# Designing a minibinder against a Labrenzia monooxygenase

The binder covers a surface where helices, strands and a proline-containing loop meet, with a hydrophobic patch beside a more polar helix. The target is the antibiotic biosynthesis monooxygenase of Labrenzia sp. OB1, and the binder has three helices and 74 residues. All structures and outcomes here come from calculations on the interface, not from experiments.

Target sequence: MPSSLFIFAEIKPKPEHFKDAQKAIIGILDQTRAESGCRSFKLFEAPDQDTLYLFEEWQDQDALDQHHAQPYTSAVFKAYEGWLAQPPHILPLHGVK

Starting binder: NEREELLAQLREAEREAIEMLEKSKNPERRAKLQEFLRRAREFLRMLEHEGVSASAIKDDVEKLYMQVMIAMML

Edits are always to the binder, and each design is compared with the parent, meaning the best design so far.

## Helix 3 and the hydrophobic patch

The first design, with R29K, M66L and I70V, comes out behind in the prediction. Binder I70 lies against target F77, Y80, E81, L84 and P88, whereas the smaller valine keeps only F77 and P88. The leucine gives up target L84 and Q86 while picking up E81. The lysine adds a salt bridge to target D65, but thinner hydrophobic coverage may outweigh it.

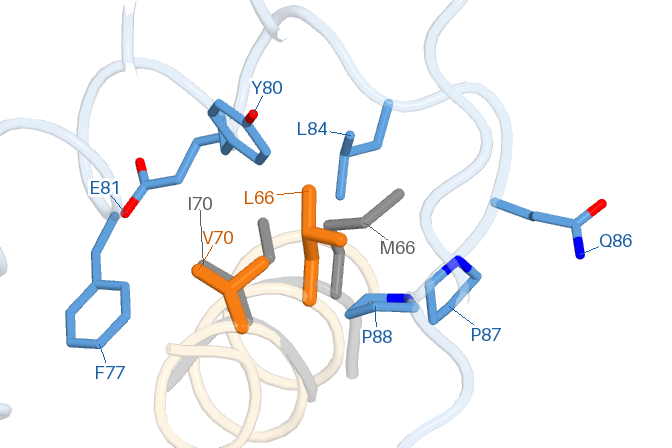
M66L and I70V near target F77, L84 and P88, with old side chains gray, new ones orange and target residues blue. The close-ups each come from a single predicted structure, whose polar contacts are dashed; the description keeps to bonds found in a majority of the models.

Q67R, I70F and M72I together are predicted to be very damaging. In the parent, binder Q67 hydrogen-bonds to target E81 and M72 touches target I90. Phenylalanine may be too bulky at position 70, but with no reliable placement for this variant, that is a guess.

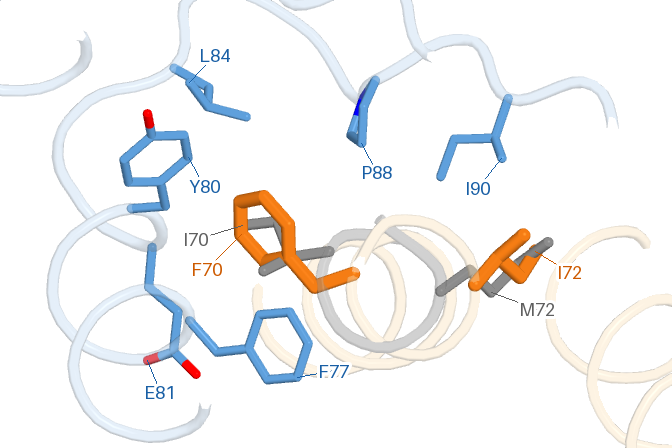
I70F and M72I with target F77, Y80, P88 and I90.

With R29H and M73N, the binder is predicted to bind much worse. Binder R29 normally hydrogen-bonds to target H68, and M73 sits among target I11, Y80, P88 and I90. The new pose is uncertain, though burying a polar amide among those side chains would plausibly be costly.

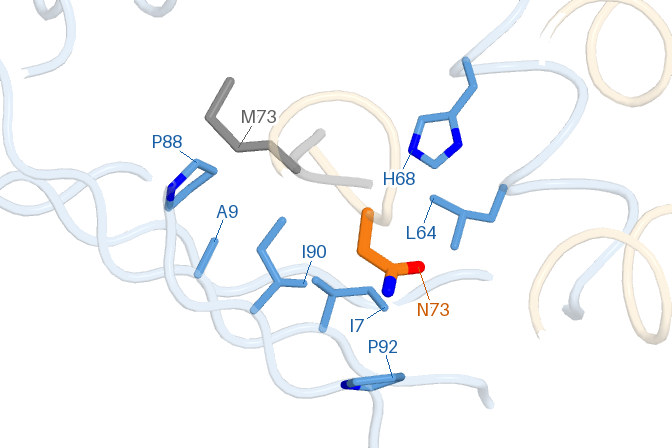
M73N with target I7, A9, P88 and I90.

The pair Q9D and I70L is inferior by the score. Binder position 9, in helix 1, stays clear of the target either way. Leucine keeps most of the isoleucine's neighbours but loses target L84, suggesting that shape matters even between isomers.

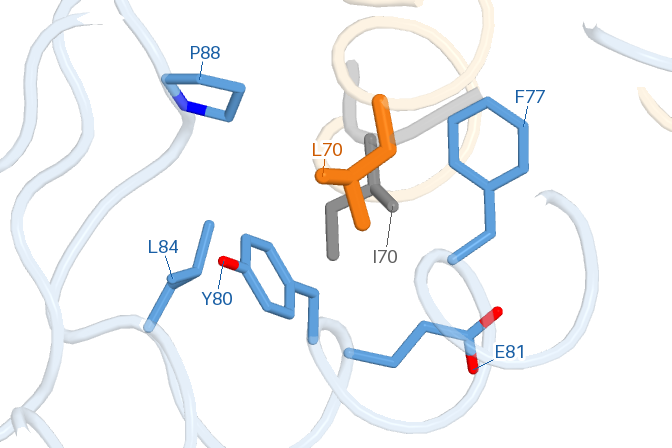
I70L beside target F77, Y80, E81, L84 and P88.

Y65D with M73Q falls far behind in the prediction. The edits remove the tyrosine ring from target P87 and again make position 73 polar. No dependable complex emerges, but losing nonpolar surface at both places is a reasonable explanation.

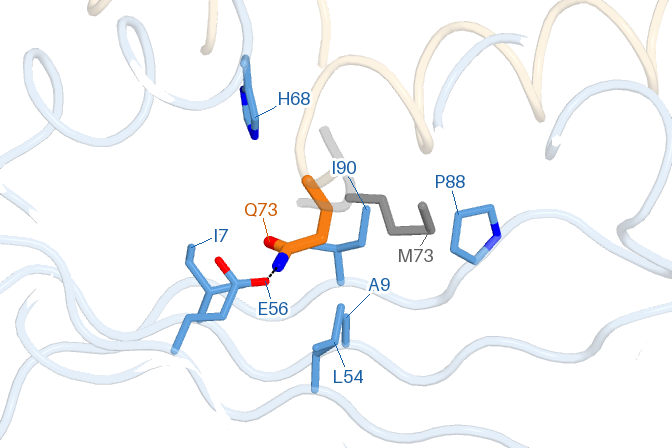
M73Q with target A9, P88 and I90.

Combining M69F, I70M and L74S is predicted to do severe damage. The parent's M69 rests on target P87 and P88, and its terminal L74 nestles among target I25, T73, V76 and F77. Serine could hardly fill that space, although the unresolved pose leaves all three edits suspect.

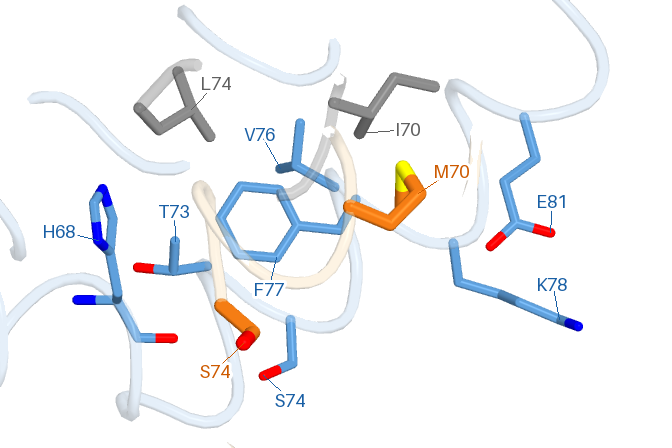
L74S and I70M, laid onto the parent's pose, near target T73, V76, F77 and E81.

A design carrying I70S, A71N and M73F is predicted to bind worse. The phenylalanine keeps the methionine's contacts and adds target L54, and the asparagine reaches target F77. Serine, however, only grazes the patch that I70 covers, which probably costs more than those additions return.

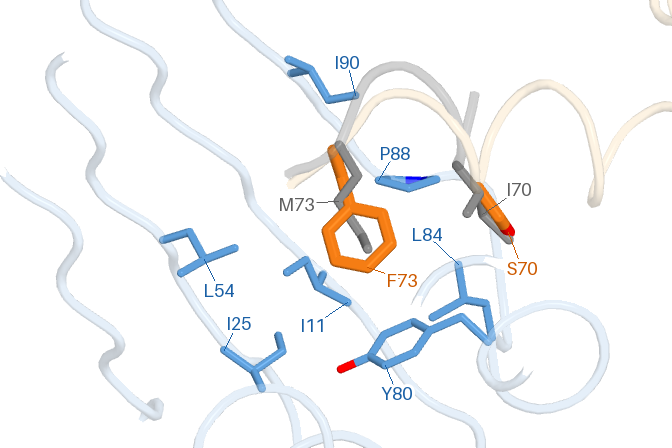
M73F and I70S among target I11, L54, Y80 and P88.

R29V, Q67Y and I70L make a design that is far inferior by the score. Gone are the arginine that bonds to target H68 and the glutamine that bonds to target E81. The binder cannot be placed reliably, so contacts do not reveal which edit matters.

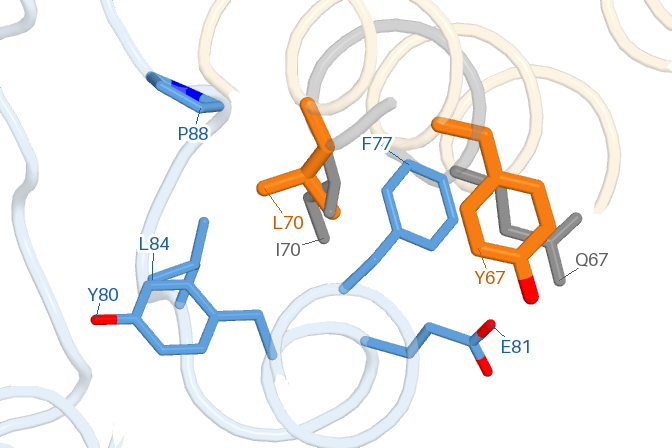
I70L and Q67Y near target F77, Y80 and E81.

## The C-terminus and its neighbours

R29S with L74M is predicted to be tolerated, finishing about level with the parent, which is kept. Serine loses the hydrogen bond to target H68. The flexible methionine keeps target V76 and F77, and trades I25 and T73 for I28, F41, L54 and E56. The edits may offset each other, or both may be neutral.

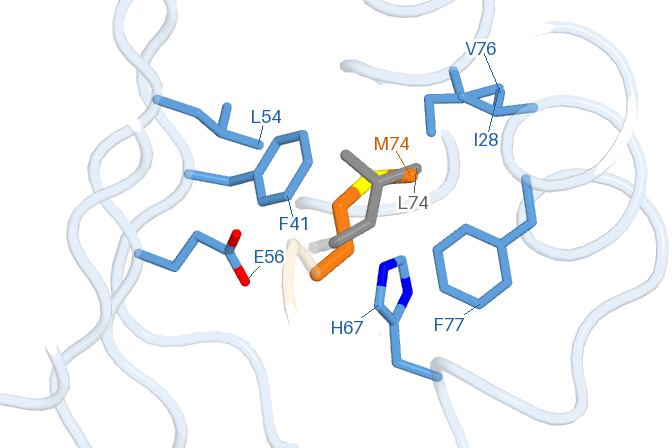
L74M with target I28, F41, L54 and F77.

The set K25H, M66V and M72F comes out far behind in the prediction. Histidine is a poor substitute in the salt bridge between binder K25 and target D62, and valine is probably too short to span target L84, Q86 and P87 as methionine does. Neither idea can be checked without a trustworthy pose.

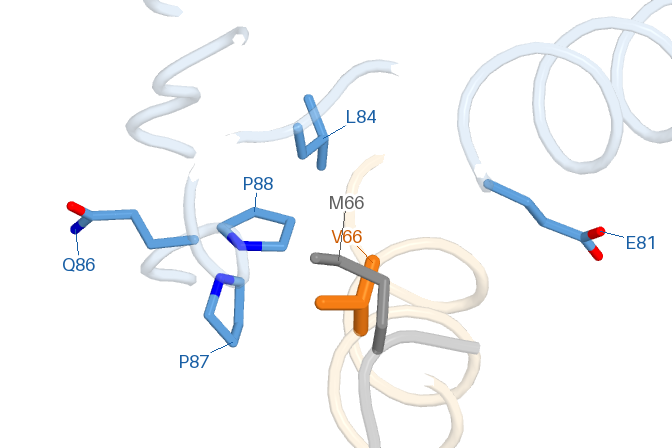
M66V beside target L84, Q86 and P87.

Pairing I70L with A71Y gives a design predicted to bind worse. Leucine now misses both target F77 and L84. The tyrosine, despite its size, only brushes target H68, so it seems to offer nothing in return.

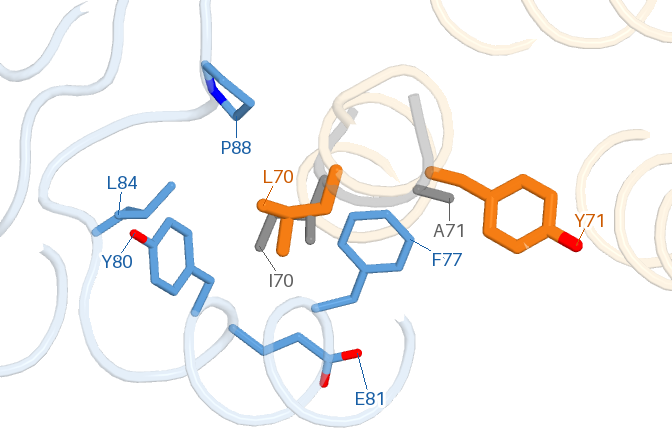
I70L and A71Y near target F77, Y80 and L84.

## The loop between helices 1 and 2

N26L and R29V are predicted to be advantageous, and this design becomes the parent. Position 26 moves from target A69 to target D65 and Q66, and the valine settles against target D65. The hydrogen bond to target H68 and the salt bridge to target D62 both disappear, as do contacts with target I90. Nonpolar cover on this helix may be worth more than exposed polar bonds, which compete with water. R29V also appears in an earlier, far inferior design, so its companions evidently matter.

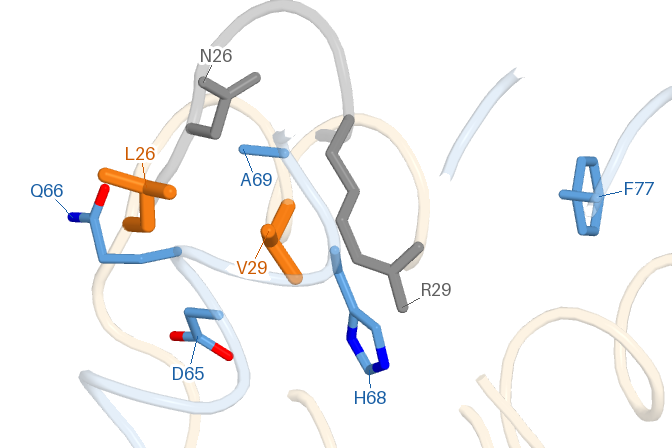
R29V and N26L near target D65, Q66, H68 and A69.

On this new parent, K25R, I70L and M72Q prove inferior by the score. Arginine keeps the lysine's backbone hydrogen bond to target D65, and glutamine makes firmer contact with target I90. Leucine once more loses target L84, making it the likeliest cause.

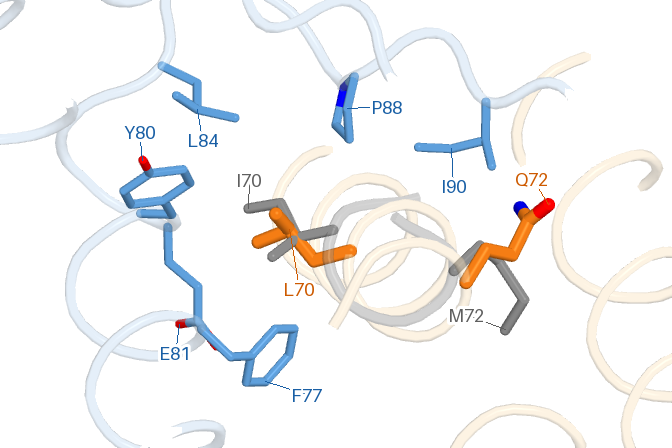
I70L and M72Q with target F77, L84, P88 and I90.

## The target's strands and the edges of the patch

The design with M69A, M72Q and M73I comes out ahead in the prediction, and all three edits are carried forward. Alanine still touches target P87, and glutamine meets target I90. Isoleucine keeps target I11 and P88 and swaps Y80 for A9 and I90, while binder L74 takes over Y80 but loses its backbone hydrogen bond to target H67. A closer fit to the strands may explain the gain, though no edit is tested alone.

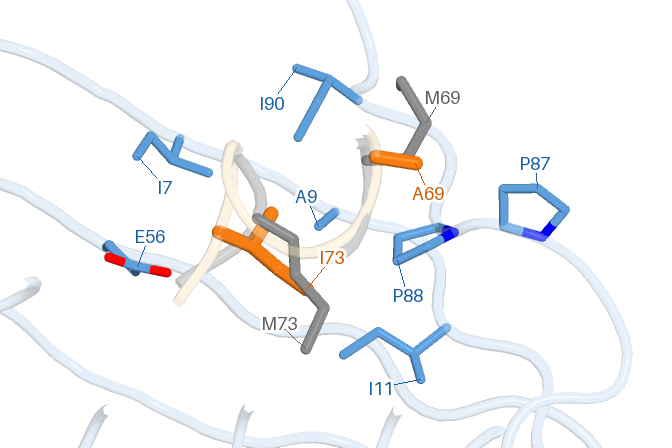
M73I and M69A with target A9, I11, P87 and I90.

Adding K23E, M66K and Q67E is predicted to be highly damaging. The parent's K23 touches target Q61, M66 covers target L84 and P87, and Q67 bonds to target E81. The pose is unreliable, but a charge on the nonpolar loop and a glutamate facing E81 both look unfavorable.

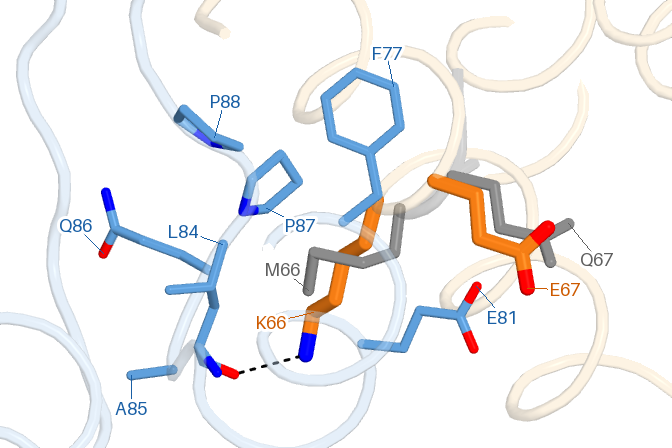
M66K and Q67E near target E81, L84 and P87.

With K23H and I70G, predicted binding is much worse. Histidine replaces the lysine beside target Q61, and glycine removes the side chain covering target F77, Y80 and L84. No credible pose results; an empty patch and a less stable helix 3 are plausible reasons.

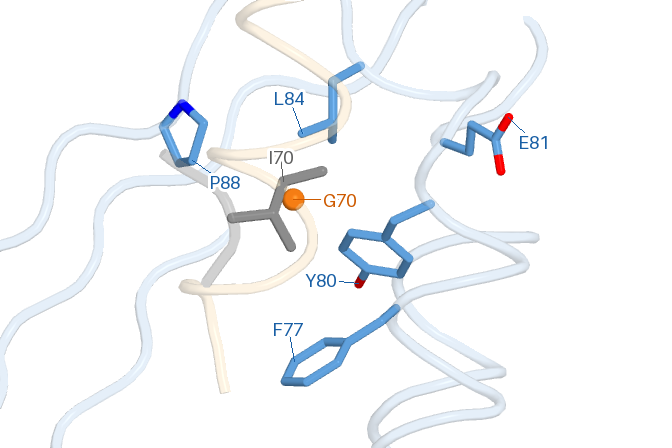
I70G facing target F77, Y80, L84 and P88.

K32R plus L74I lands behind the parent in the prediction. Binder K32, in helix 2, lies against target F77, which the arginine only skims. Isoleucine keeps the leucine's neighbours, target T73, V76, F77 and Y80, and adds a backbone hydrogen bond to target H68. Apart from the weaker F77 contact, little here explains the drop.

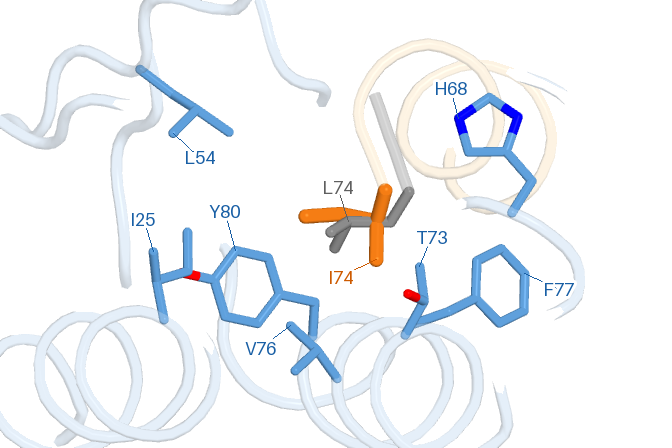
L74I among target T73, V76, F77 and Y80.

## What this surface wants

The best design carries N26L, R29V, M69A, M72Q and M73I, and is predicted to bind far better than the start, with a confidently modelled interface.

Final binder: NEREELLAQLREAEREAIEMLEKSKLPEVRAKLQEFLRRAREFLRMLEHEGVSASAIKDDVEKLYMQVAIAQIL

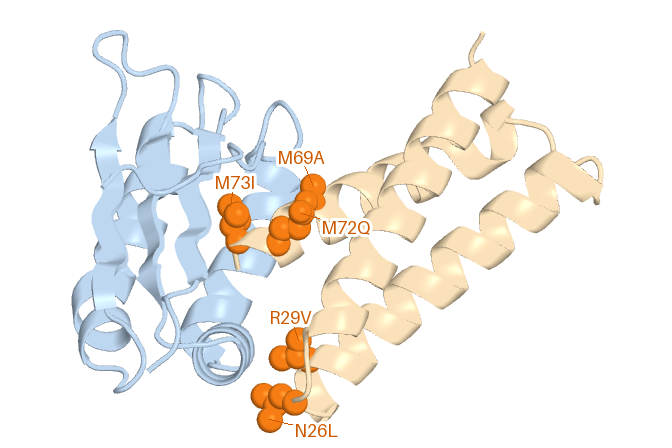
The final complex, with the target pale blue, the binder pale orange and side chains that differ from the start as orange spheres.

The predictions favor a hydrophobic end to helix 3. Isoleucine at binder position 70 covers target F77, Y80, E81, L84 and P88, and every design replacing it falls behind, though always alongside other edits. Position 73 suits a nonpolar side chain against the strands, with isoleucine in the best design, and position 74 suits leucine or possibly methionine.

Around that core, the favored binder keeps Y65 and M66 on target P87, Q67 bonded to target E81, and K32 against target F77. Alanine suffices at 69, and glutamine fits at 72. On the polar helix, the predictions favor leucine at 26 and valine at 29 together, with the binder's loop hydrogen-bonded to target D65. They argue against tiny or polar residues at 70, 73 and 74, and against new charges at 66 and 67.